Side-chain swaps in a minibinder against a sigma-70 factor

The target is a sigma-70 family RNA polymerase sigma factor from Prevotellaceae.

Target sequence: MTETEFKQEAATARPKLVSIALRYLKNSDEAEDIVQDAMLRLWQIHAELNLPLMPIASVITRNIAIDRLRHAMPHTAISSLQAIQAEERTETDERIDRMLHIMNTLPTFQQAILHLRHIDGMEYAGIAQITGSTEAAIRQAVSRARRAVLKQYNNGK

Starting binder sequence: MTEREKVLVKILLIQDKIRAIFFKVYMYFFNEDDEDTPEYKELDKELDEYVKQFDEAVEELEKLN

Here is the predicted structure of the unmutated complex.
């Protein structure tokens, strides 16, 4: 979408995105910070997005909000529902955290399509429609992004 | 612990399951052809189930707000 289209869509979306963030975090200042972060990420890739903005904006906002929630919740609150498992950290958990950190170093567009595909479960055809691309191009971009993550993961042992 | 806090922890636990599947995809299914394998399709089915549980937990949270 164009810069003008993005600015119009973002202005309409903003109050709805704040409402989404507030579902997870009751602090209005933190919800506004989350939406500002989401808008910055969407701005970085706006040239590669089709109208409407709201579907991808909702997903990105929710994911940032939940990530903030995870870091804000006391471990004791988490442990009380997990019981036995919460006190047990595995080497697998540490490997997952390291991979997710590497993924956060990728260009914003690569992060977005990986998240849509593998966390949100969106079909390649849907991602292609959101990005104004072809299904084949999205499959290749996802594959390249996964290989880049794996390469960095193996190099940083 | 409040009912809201219990639902928020449930959401985070479901996300941990999704993150584990995400890790397997990145480590073992990084080529385009790997998505055609039965092993990947089973992970994708498992992911769909956790995404459904996640969405249900989010709906539960909305009822408490």
């Amino acid at each position: 979408m164009t810069e003008t289209e993005f600015k119009q869509e973002a202005a309409t979306a903003r109050p709805k995105l704040v409402s989404i963030a507030l579902r997870y975090l009751k602090n209005s200042d933190e919800a506004e910070d989350i939406v500002q972060d989401a808008m910055l990420r969407l701005w970085q890739i706006h040239a590669e997005l089709n109208l409407p903005l709201m579907p991808i904006a909702s997903v990105i906002t929710r994911n940032i909000a939940i990530d903030r929630l995870r870091h804000a919740m006391p471990h004791t609150a988490i442990s009380s529902l997990q019981a036995i498992q919460a006190e047990e950290r595995t080497e697998t958990d540490e490997r997952i955290d390291r991979m997710l950190h590497i993924m956060n170093t990728l260009p914003t567009f690569q992060q977005a399509i990986l998240h849509l595909r593998h966390i949100d479960g969106m079909e390649y055809a849907g991602i292609a429609q959101i990005t104004g691309s072809t299904e084949a191009a999205i499959r290749q971009a996802v594959s390249r992004a996964r290989r880049a993550v794996l390469k960095q993961y193996n190099n940083g042992k | 612990m409040t009912e809201r806090e219990k639902v928020l922890v449930k959401i985070l636990l479901i996300q941990d399951k999704i993150r584990a599947i995400f890790f397997k995809v990145y480590m073992y299914f990084f080529n385009e052809d790997d998505e055609d394998t039965p092993e990947y399709k089973e992970l994708d089915k498992e992911l769909d189930e956790y995404v459904k549980q996640f969405d249900e937990a989010v709906e539960e949270l909305e009822k408490l707000n």

All structures and binding outcomes described here are computed predictions, and none has been measured.

Step 1. The starting binder is our first template, the design against which a swap is judged. Its M1 rests against the target's A77 and L81. Is M1F expected to raise affinity or lower it? Result: It is expected to do neither, so the template stays. The phenylalanine keeps A77 but loses L81, while the binder's M27 picks up the target's M99. A ring seems to offer no advantage over methionine at this end of the chain.

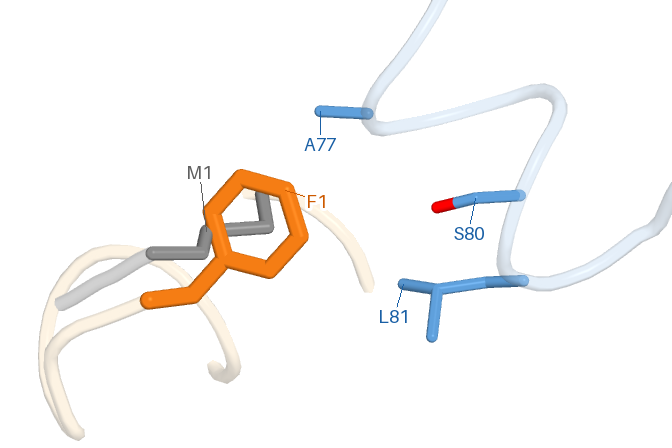
M1F beside target A77, S80 and L81, with the old side chain in gray, the new one in orange and target residues in blue. Dashes in these pictures mark polar contacts in a single prediction; the text goes by what most predictions agree on, which may be fewer bonds.

Step 2. V58, in the binder's third helix, only grazes the target's Y24. Does V58M weaken the predicted interaction? Result: Yes, modelled binding weakens, and we keep valine. Methionine reaches the target's Y24 and I66, but the binder's L61 loses its own contact with Y24. The longer side chain may be crowding a neighbor, so a new contact need not be a net gain.

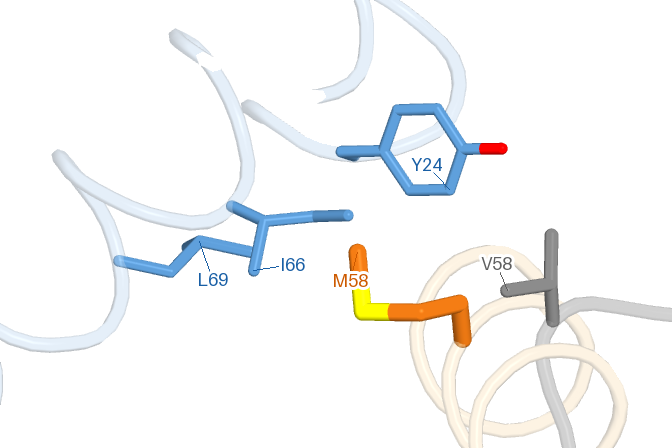
V58M with target Y24, I66 and L69.

Step 3. E35, in the binder's second helix, forms salt bridges with the target's R117, R139 and R146, and both touches and hydrogen-bonds to its Y124. In brief, what is the expected effect of E35Y on binding? Result: Essentially none is expected, and E35 stays. Tyrosine holds only a hydrogen bond to R146. Elsewhere, binder Y26 gains hydrogen bonds to target H118 and R146, and binder Q15 meets target I119, which may offset the lost charge pairs.

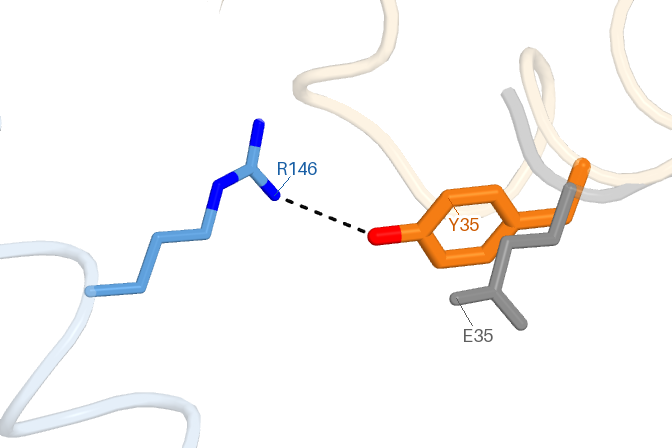
E35Y with target R146, the old binder overlaid on the new pose.

Step 4. Y28, on the binder's first helix, makes only glancing contact with the target's R95. Should we expect Y28T to enhance affinity or reduce it? Result: Neither is predicted, and the template is unchanged. Threonine has no lasting contact with the target, which suggests that the ring contributes little to the interface.

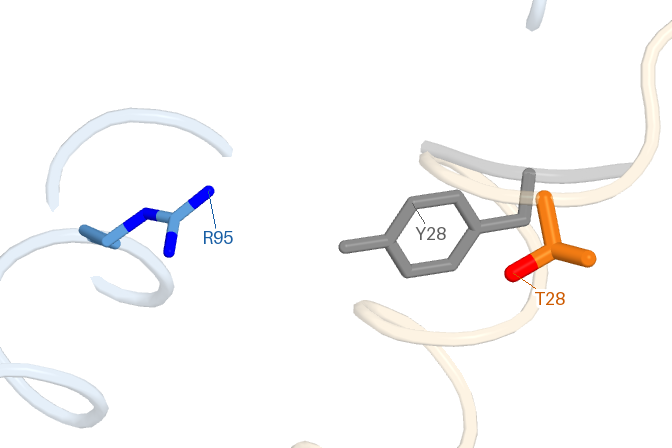
Y28T with target R95.

Step 5. The binder's E32, in the second helix, lies just within reach of the target's R139, Q140 and S143. Does E32A loosen the modelled complex? Result: No, predicted binding is essentially unaffected, and we keep E32. Alanine makes no consistent contact, so the glutamate's faint ones appear dispensable in this template.

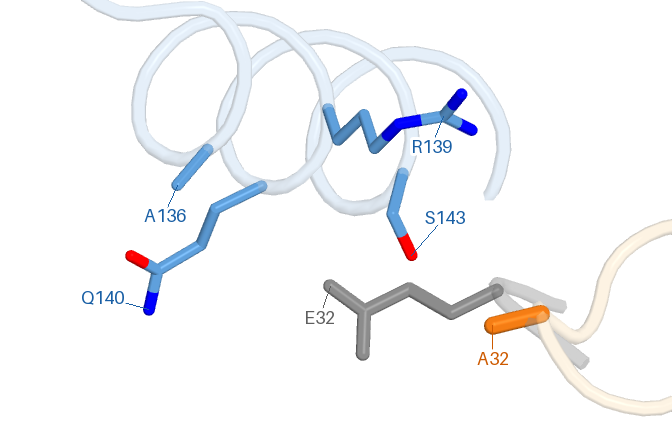
E32A with target A136, R139, Q140 and S143.

Step 6. Early in the first helix, the binder's E5 brushes the target's M73. What should E5D do to binding? Result: It is expected to have no real effect, so the swap is set aside. Aspartate brushes M73 just as lightly. Binder F22 loses target L100 and binder E35 loses its salt bridge to target R146, apparently at little cost.

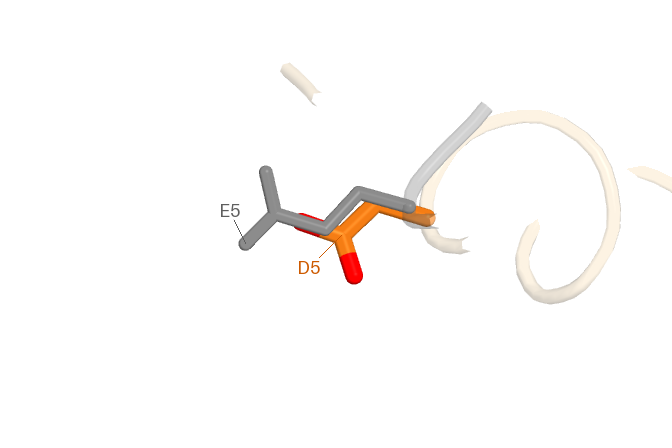
E5D, with no target residue near enough to be drawn.

Step 7. Return to the binder's E32, on the fringe of the target's R139, Q140 and S143. Is E32D, which shortens the side chain and keeps its charge, expected to raise or lower affinity? Result: It is expected to do neither, and glutamate remains. Like alanine, aspartate finds no regular partner on the target. Neither length nor charge seems to matter much here in this template.

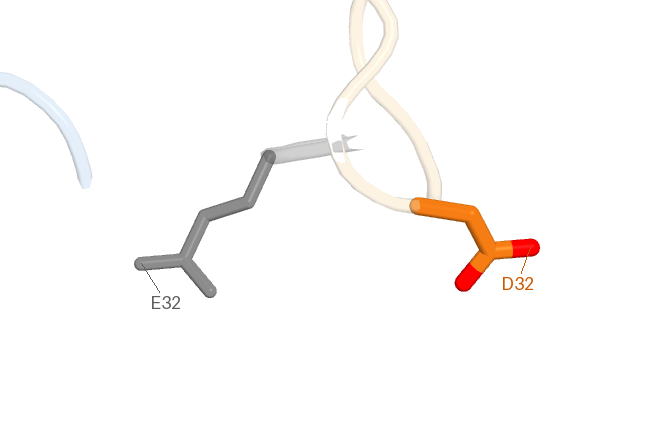
E32D, with the old binder overlaid on the new pose and no target residue near enough to be drawn.

Step 8. F29, in the loop after the binder's first helix, has a backbone hydrogen bond with the target's R146. Does F29Q weaken the predicted interaction? Result: No, it is computed to be much the same, and F29 stays. Glutamine loses that bond and only skims target L150, while binder Y26 trades target L114 for L150. These small shifts may simply cancel.

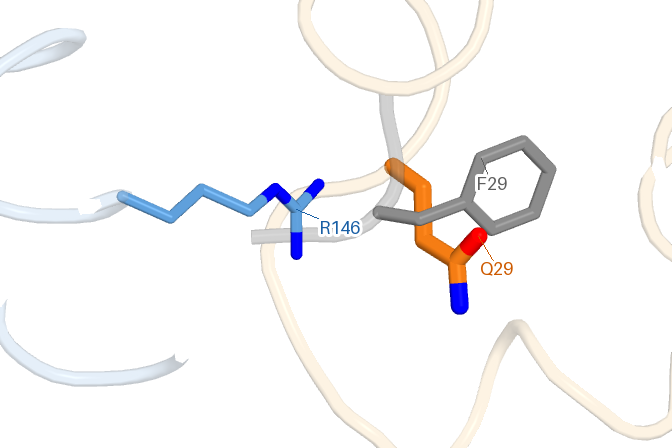
F29Q with target R146.

Step 9. Next along that loop, the binder's F30 leans on the target's L150. In short, what do we expect F30P to do to binding? Result: It is expected to enhance binding, and this variant becomes the template. Proline keeps L150 and adds a backbone hydrogen bond with target S143. Binder N31 and E32 gain backbone hydrogen bonds with target R146 and S143 respectively, and binder V25 meets R146. Proline restricts the backbone, and plausibly holds the loop in a shape that suits this target helix.

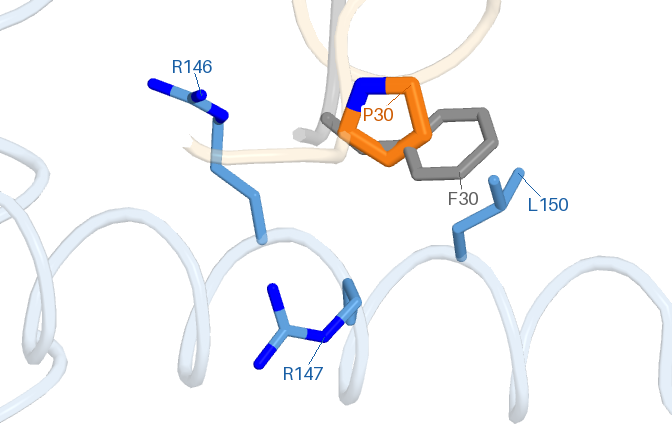
F30P with target R146, R147 and L150.

Step 10. The binder's F23, on the first helix, nestles among the target's R95, I96, M99 and Y153. Is F23Y predicted to enhance affinity or reduce it? Result: Neither is predicted, so F23 is retained. Tyrosine touches the same residues. The ring probably does the work, with the hydroxyl tolerated but unused.

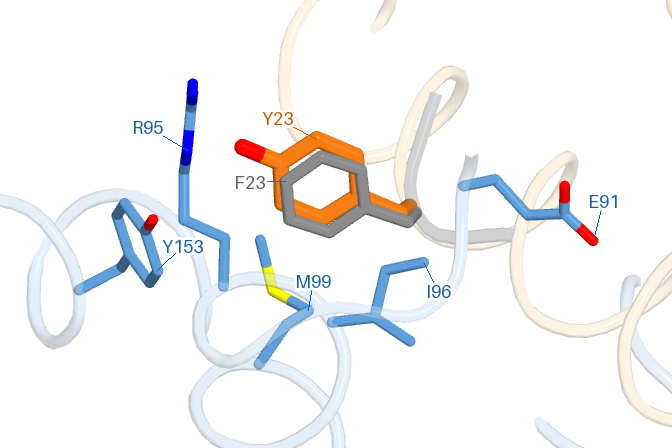
F23Y with target E91, R95, I96, M99 and Y153.

Step 11. D48, on the binder's third helix, has no persistent contact with the target. Does reversing its charge with D48K weaken the modelled interaction? Result: No, the interaction is predicted to tighten, and K48 joins P30 in the template. Lysine forms a salt bridge with target E123, although it also approaches the positive R117. Binder R19 gains a salt bridge with target D97, while a few contacts, including that of binder F22 with target H118, drop away. The likely benefit is a long, positive side chain that can reach an acidic partner.

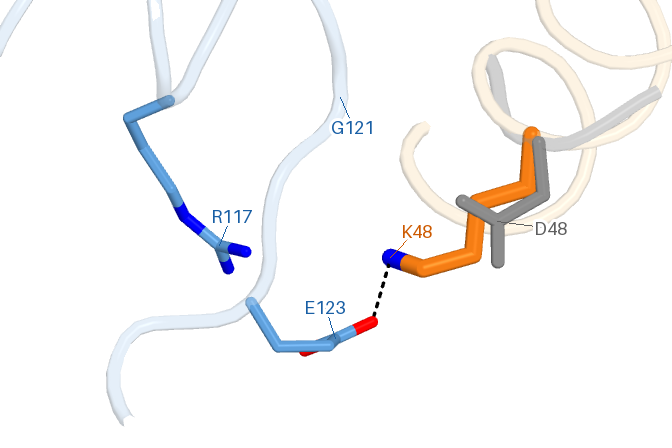
D48K with target R117, G121 and E123.

Step 12. One helical turn along, the binder's V51 sits against the target's D120. What is the expected effect of V51K? Result: It is expected to diminish binding, and valine stays. Lysine still touches D120 but forms no salt bridge with it. The binder's I18, V25 and Y40 lose their contacts with the target's I119, H118 and R117 respectively. A nearby opposite charge is evidently not enough, and the longer chain may disturb the fit around it.

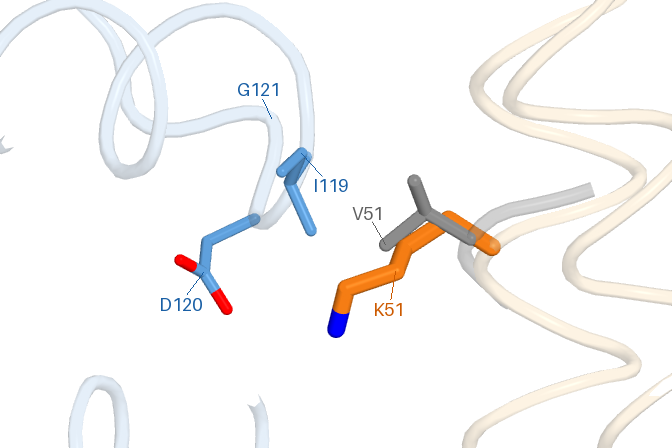
V51K with target I119, D120 and G121.

Step 13. Back in the loop, the template's P30 rests on the target's L150. Would P30Y be expected to increase affinity or decrease it? Result: A decrease is expected, so we keep proline. Tyrosine touches target R147 as well as L150, and binder R19 gains a salt bridge with target D67, so the contacts do not explain the loss. That proline outranks both aromatic residues here fits the idea that loop shape matters more than side-chain area.

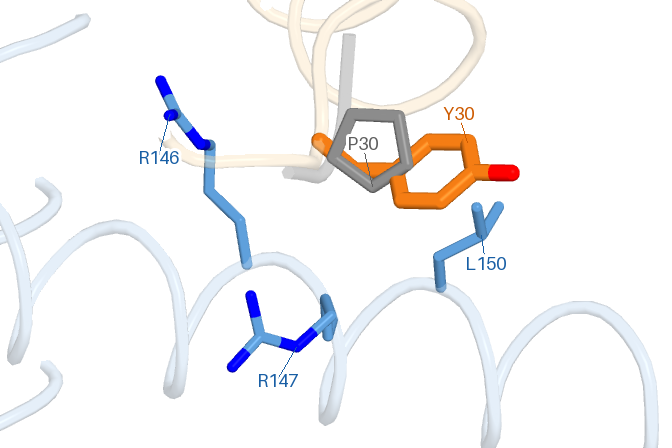
P30Y with target R146, R147 and L150.

Step 14. L12, on the binder's first helix, fits against the target's L69, R70 and M73 and has a backbone hydrogen bond with R70. Does L12W weaken the predicted interaction? Result: Yes, computed binding is weaker, and leucine remains. Tryptophan keeps touching R70 and M73 and reaches target L81, but gives up L69 and the hydrogen bond. Binder R4, L8 and Q15 also lose contacts with target R23, Y24 and R70 respectively. Despite small gains elsewhere, the bulky ring probably shifts the helix out of its seat.

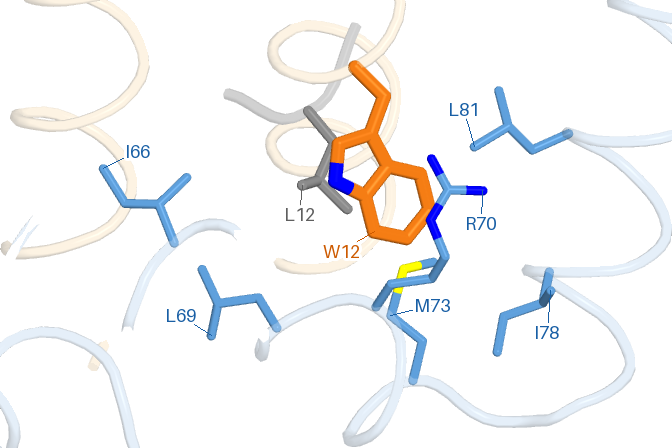
L12W with target I66, L69, R70, M73, I78 and L81.

Step 15. The binder's D44, in the third helix, lies near the target's E123, which is also negative. Briefly, how is D44G expected to affect binding? Result: It is expected to diminish binding greatly, and the template keeps D44. Glycine makes no stable target contact, and binder N31 loses its backbone hydrogen bond with target R146. The contact changes hardly account for so large a drop. Glycine favors helices poorly, so a less stable third helix may outweigh any relief from repulsion.

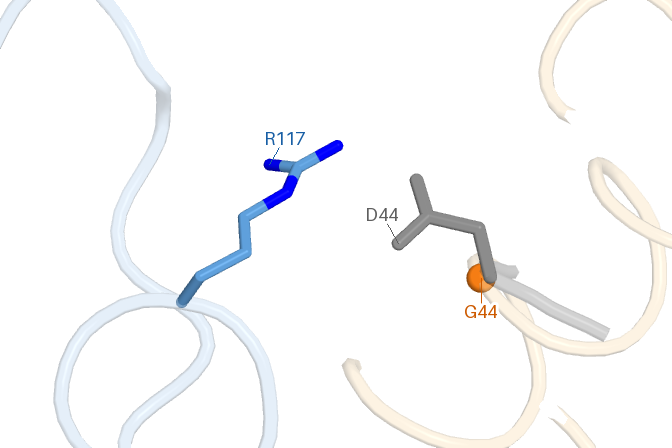
D44G with target R117.

Step 16. Y26, late in the binder's first helix, contacts the target's M99, L114, H118, R146 and V149. Is Y26I expected to be affinity-enhancing or affinity-reducing? Result: It is expected to be strongly enhancing, and I26 enters the template alongside P30 and K48. Isoleucine keeps M99, R146 and V149, leaves L114 and H118, and adds target L150. Binder F22 now takes up L114, binder V9 meets target I78, and binder R19 switches its salt bridge from target D97 to D67. A compact, branched side chain may fit this largely hydrophobic patch better and let the whole helix settle.

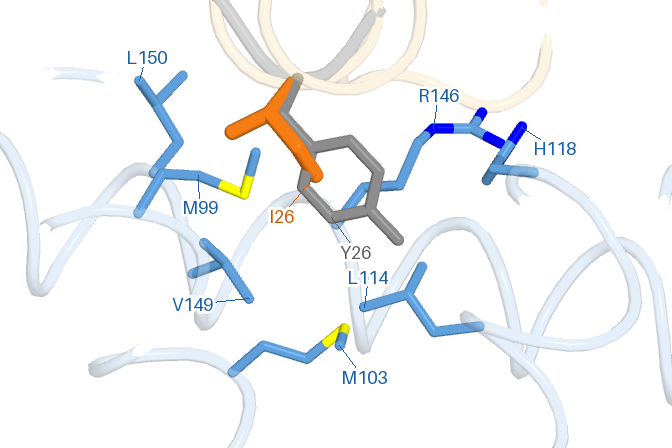
Y26I with target M99, M103, L114, H118, R146, V149 and L150.

Step 17. Near the end of the third helix, the binder's L61 lies against the target's R23 and Y24. Does L61Q weaken the modelled interaction? Result: No, predicted binding hardly moves, and L61 stays. Glutamine exchanges that packing for a hydrogen bond to the backbone of R23. Binder L13 gains target L81 as binder F54 loses target R62, and the trade looks roughly even.

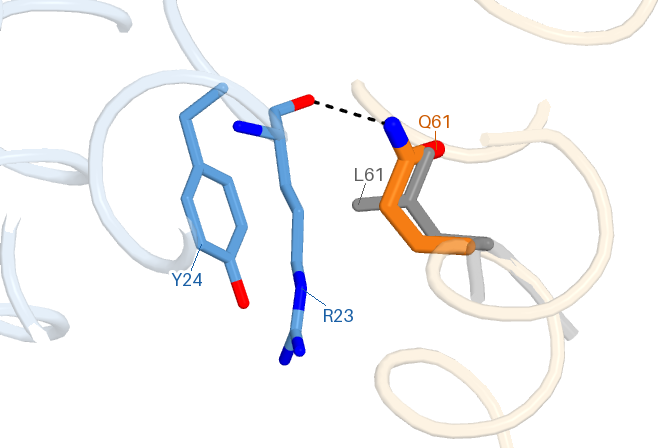
L61Q with target R23 and Y24.

Step 18. The binder's V58 is still only in slight contact with the target's Y24. What effect on binding should we expect from V58S? Result: No appreciable effect is expected, so valine is kept. Serine hydrogen-bonds to Y24, and binder N65 gains a bond to the backbone of target R23, while binder V9 loses target I78. Taken with V58M, this suggests that size matters more than polarity here.

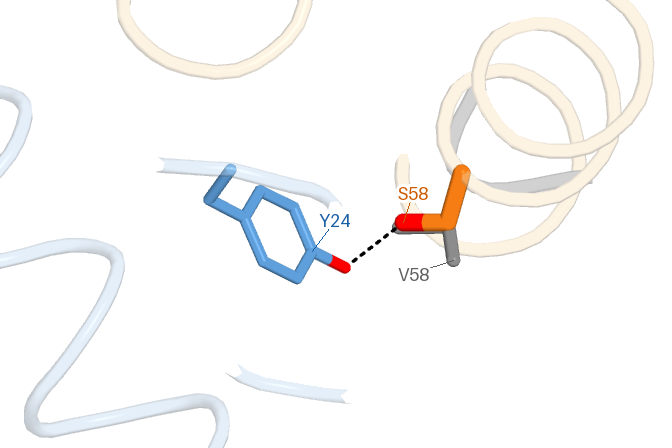
V58S with target Y24.

Step 19. L47, on the binder's third helix, touches the target's H118. Is L47F expected to raise affinity or lower it? Result: It is expected to do neither, and the template stands. Phenylalanine spreads over target H118, I119 and G121, but binder L12 loses its backbone hydrogen bond with target R70. The wider contact may be too shallow to help, or may be offset by that loss.

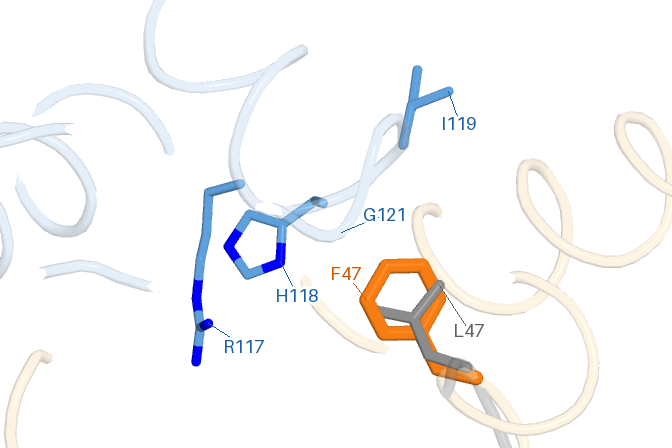
L47F with target R117, H118, I119 and G121.

The best design of the series carries F30P, D48K and Y26I, and its predicted binding is far better than that of the starting binder.

Final binder sequence: MTEREKVLVKILLIQDKIRAIFFKVIMYFPNEDDEDTPEYKELDKELKEYVKQFDEAVEELEKLN

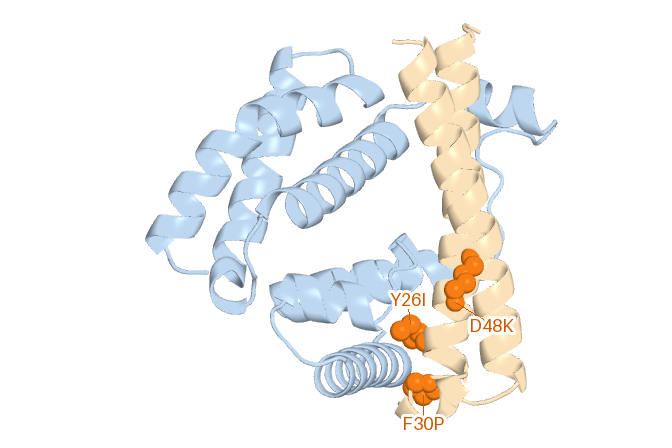
The whole final complex, with the target in pale blue, the binder in pale orange and the side chains that differ from the start as orange spheres.

So what does this target want from a binder? The predictions favor a long first helix with a well-fitted hydrophobic face. Binder L12 lies on target L69, R70 and M73, while binder F22, F23 and I26 cover the patch around target M99. Leucine is preferred to tryptophan at binder position 12, either phenylalanine or tyrosine serves at 23, and isoleucine is much preferred to tyrosine at 26. In the following loop, the predictions favor proline at 30, with backbone hydrogen bonds to target S143 and R146.

Around that core, they favor lysine at binder position 48, paired with target E123. Binder D16 and R19 also form modelled salt bridges, with target R70 and D67, though no swap tests them. Binder E32 and E35 face target arginines and tolerate the swaps tried, but only the starting template is tested there.

The predictions argue against extra bulk at binder positions 12 and 58, an aromatic ring at 30, lysine at 51 and glycine within the helix at 44. Throughout, they seem to reward a good fit and a well-held backbone more than a side chain that simply touches more of the target.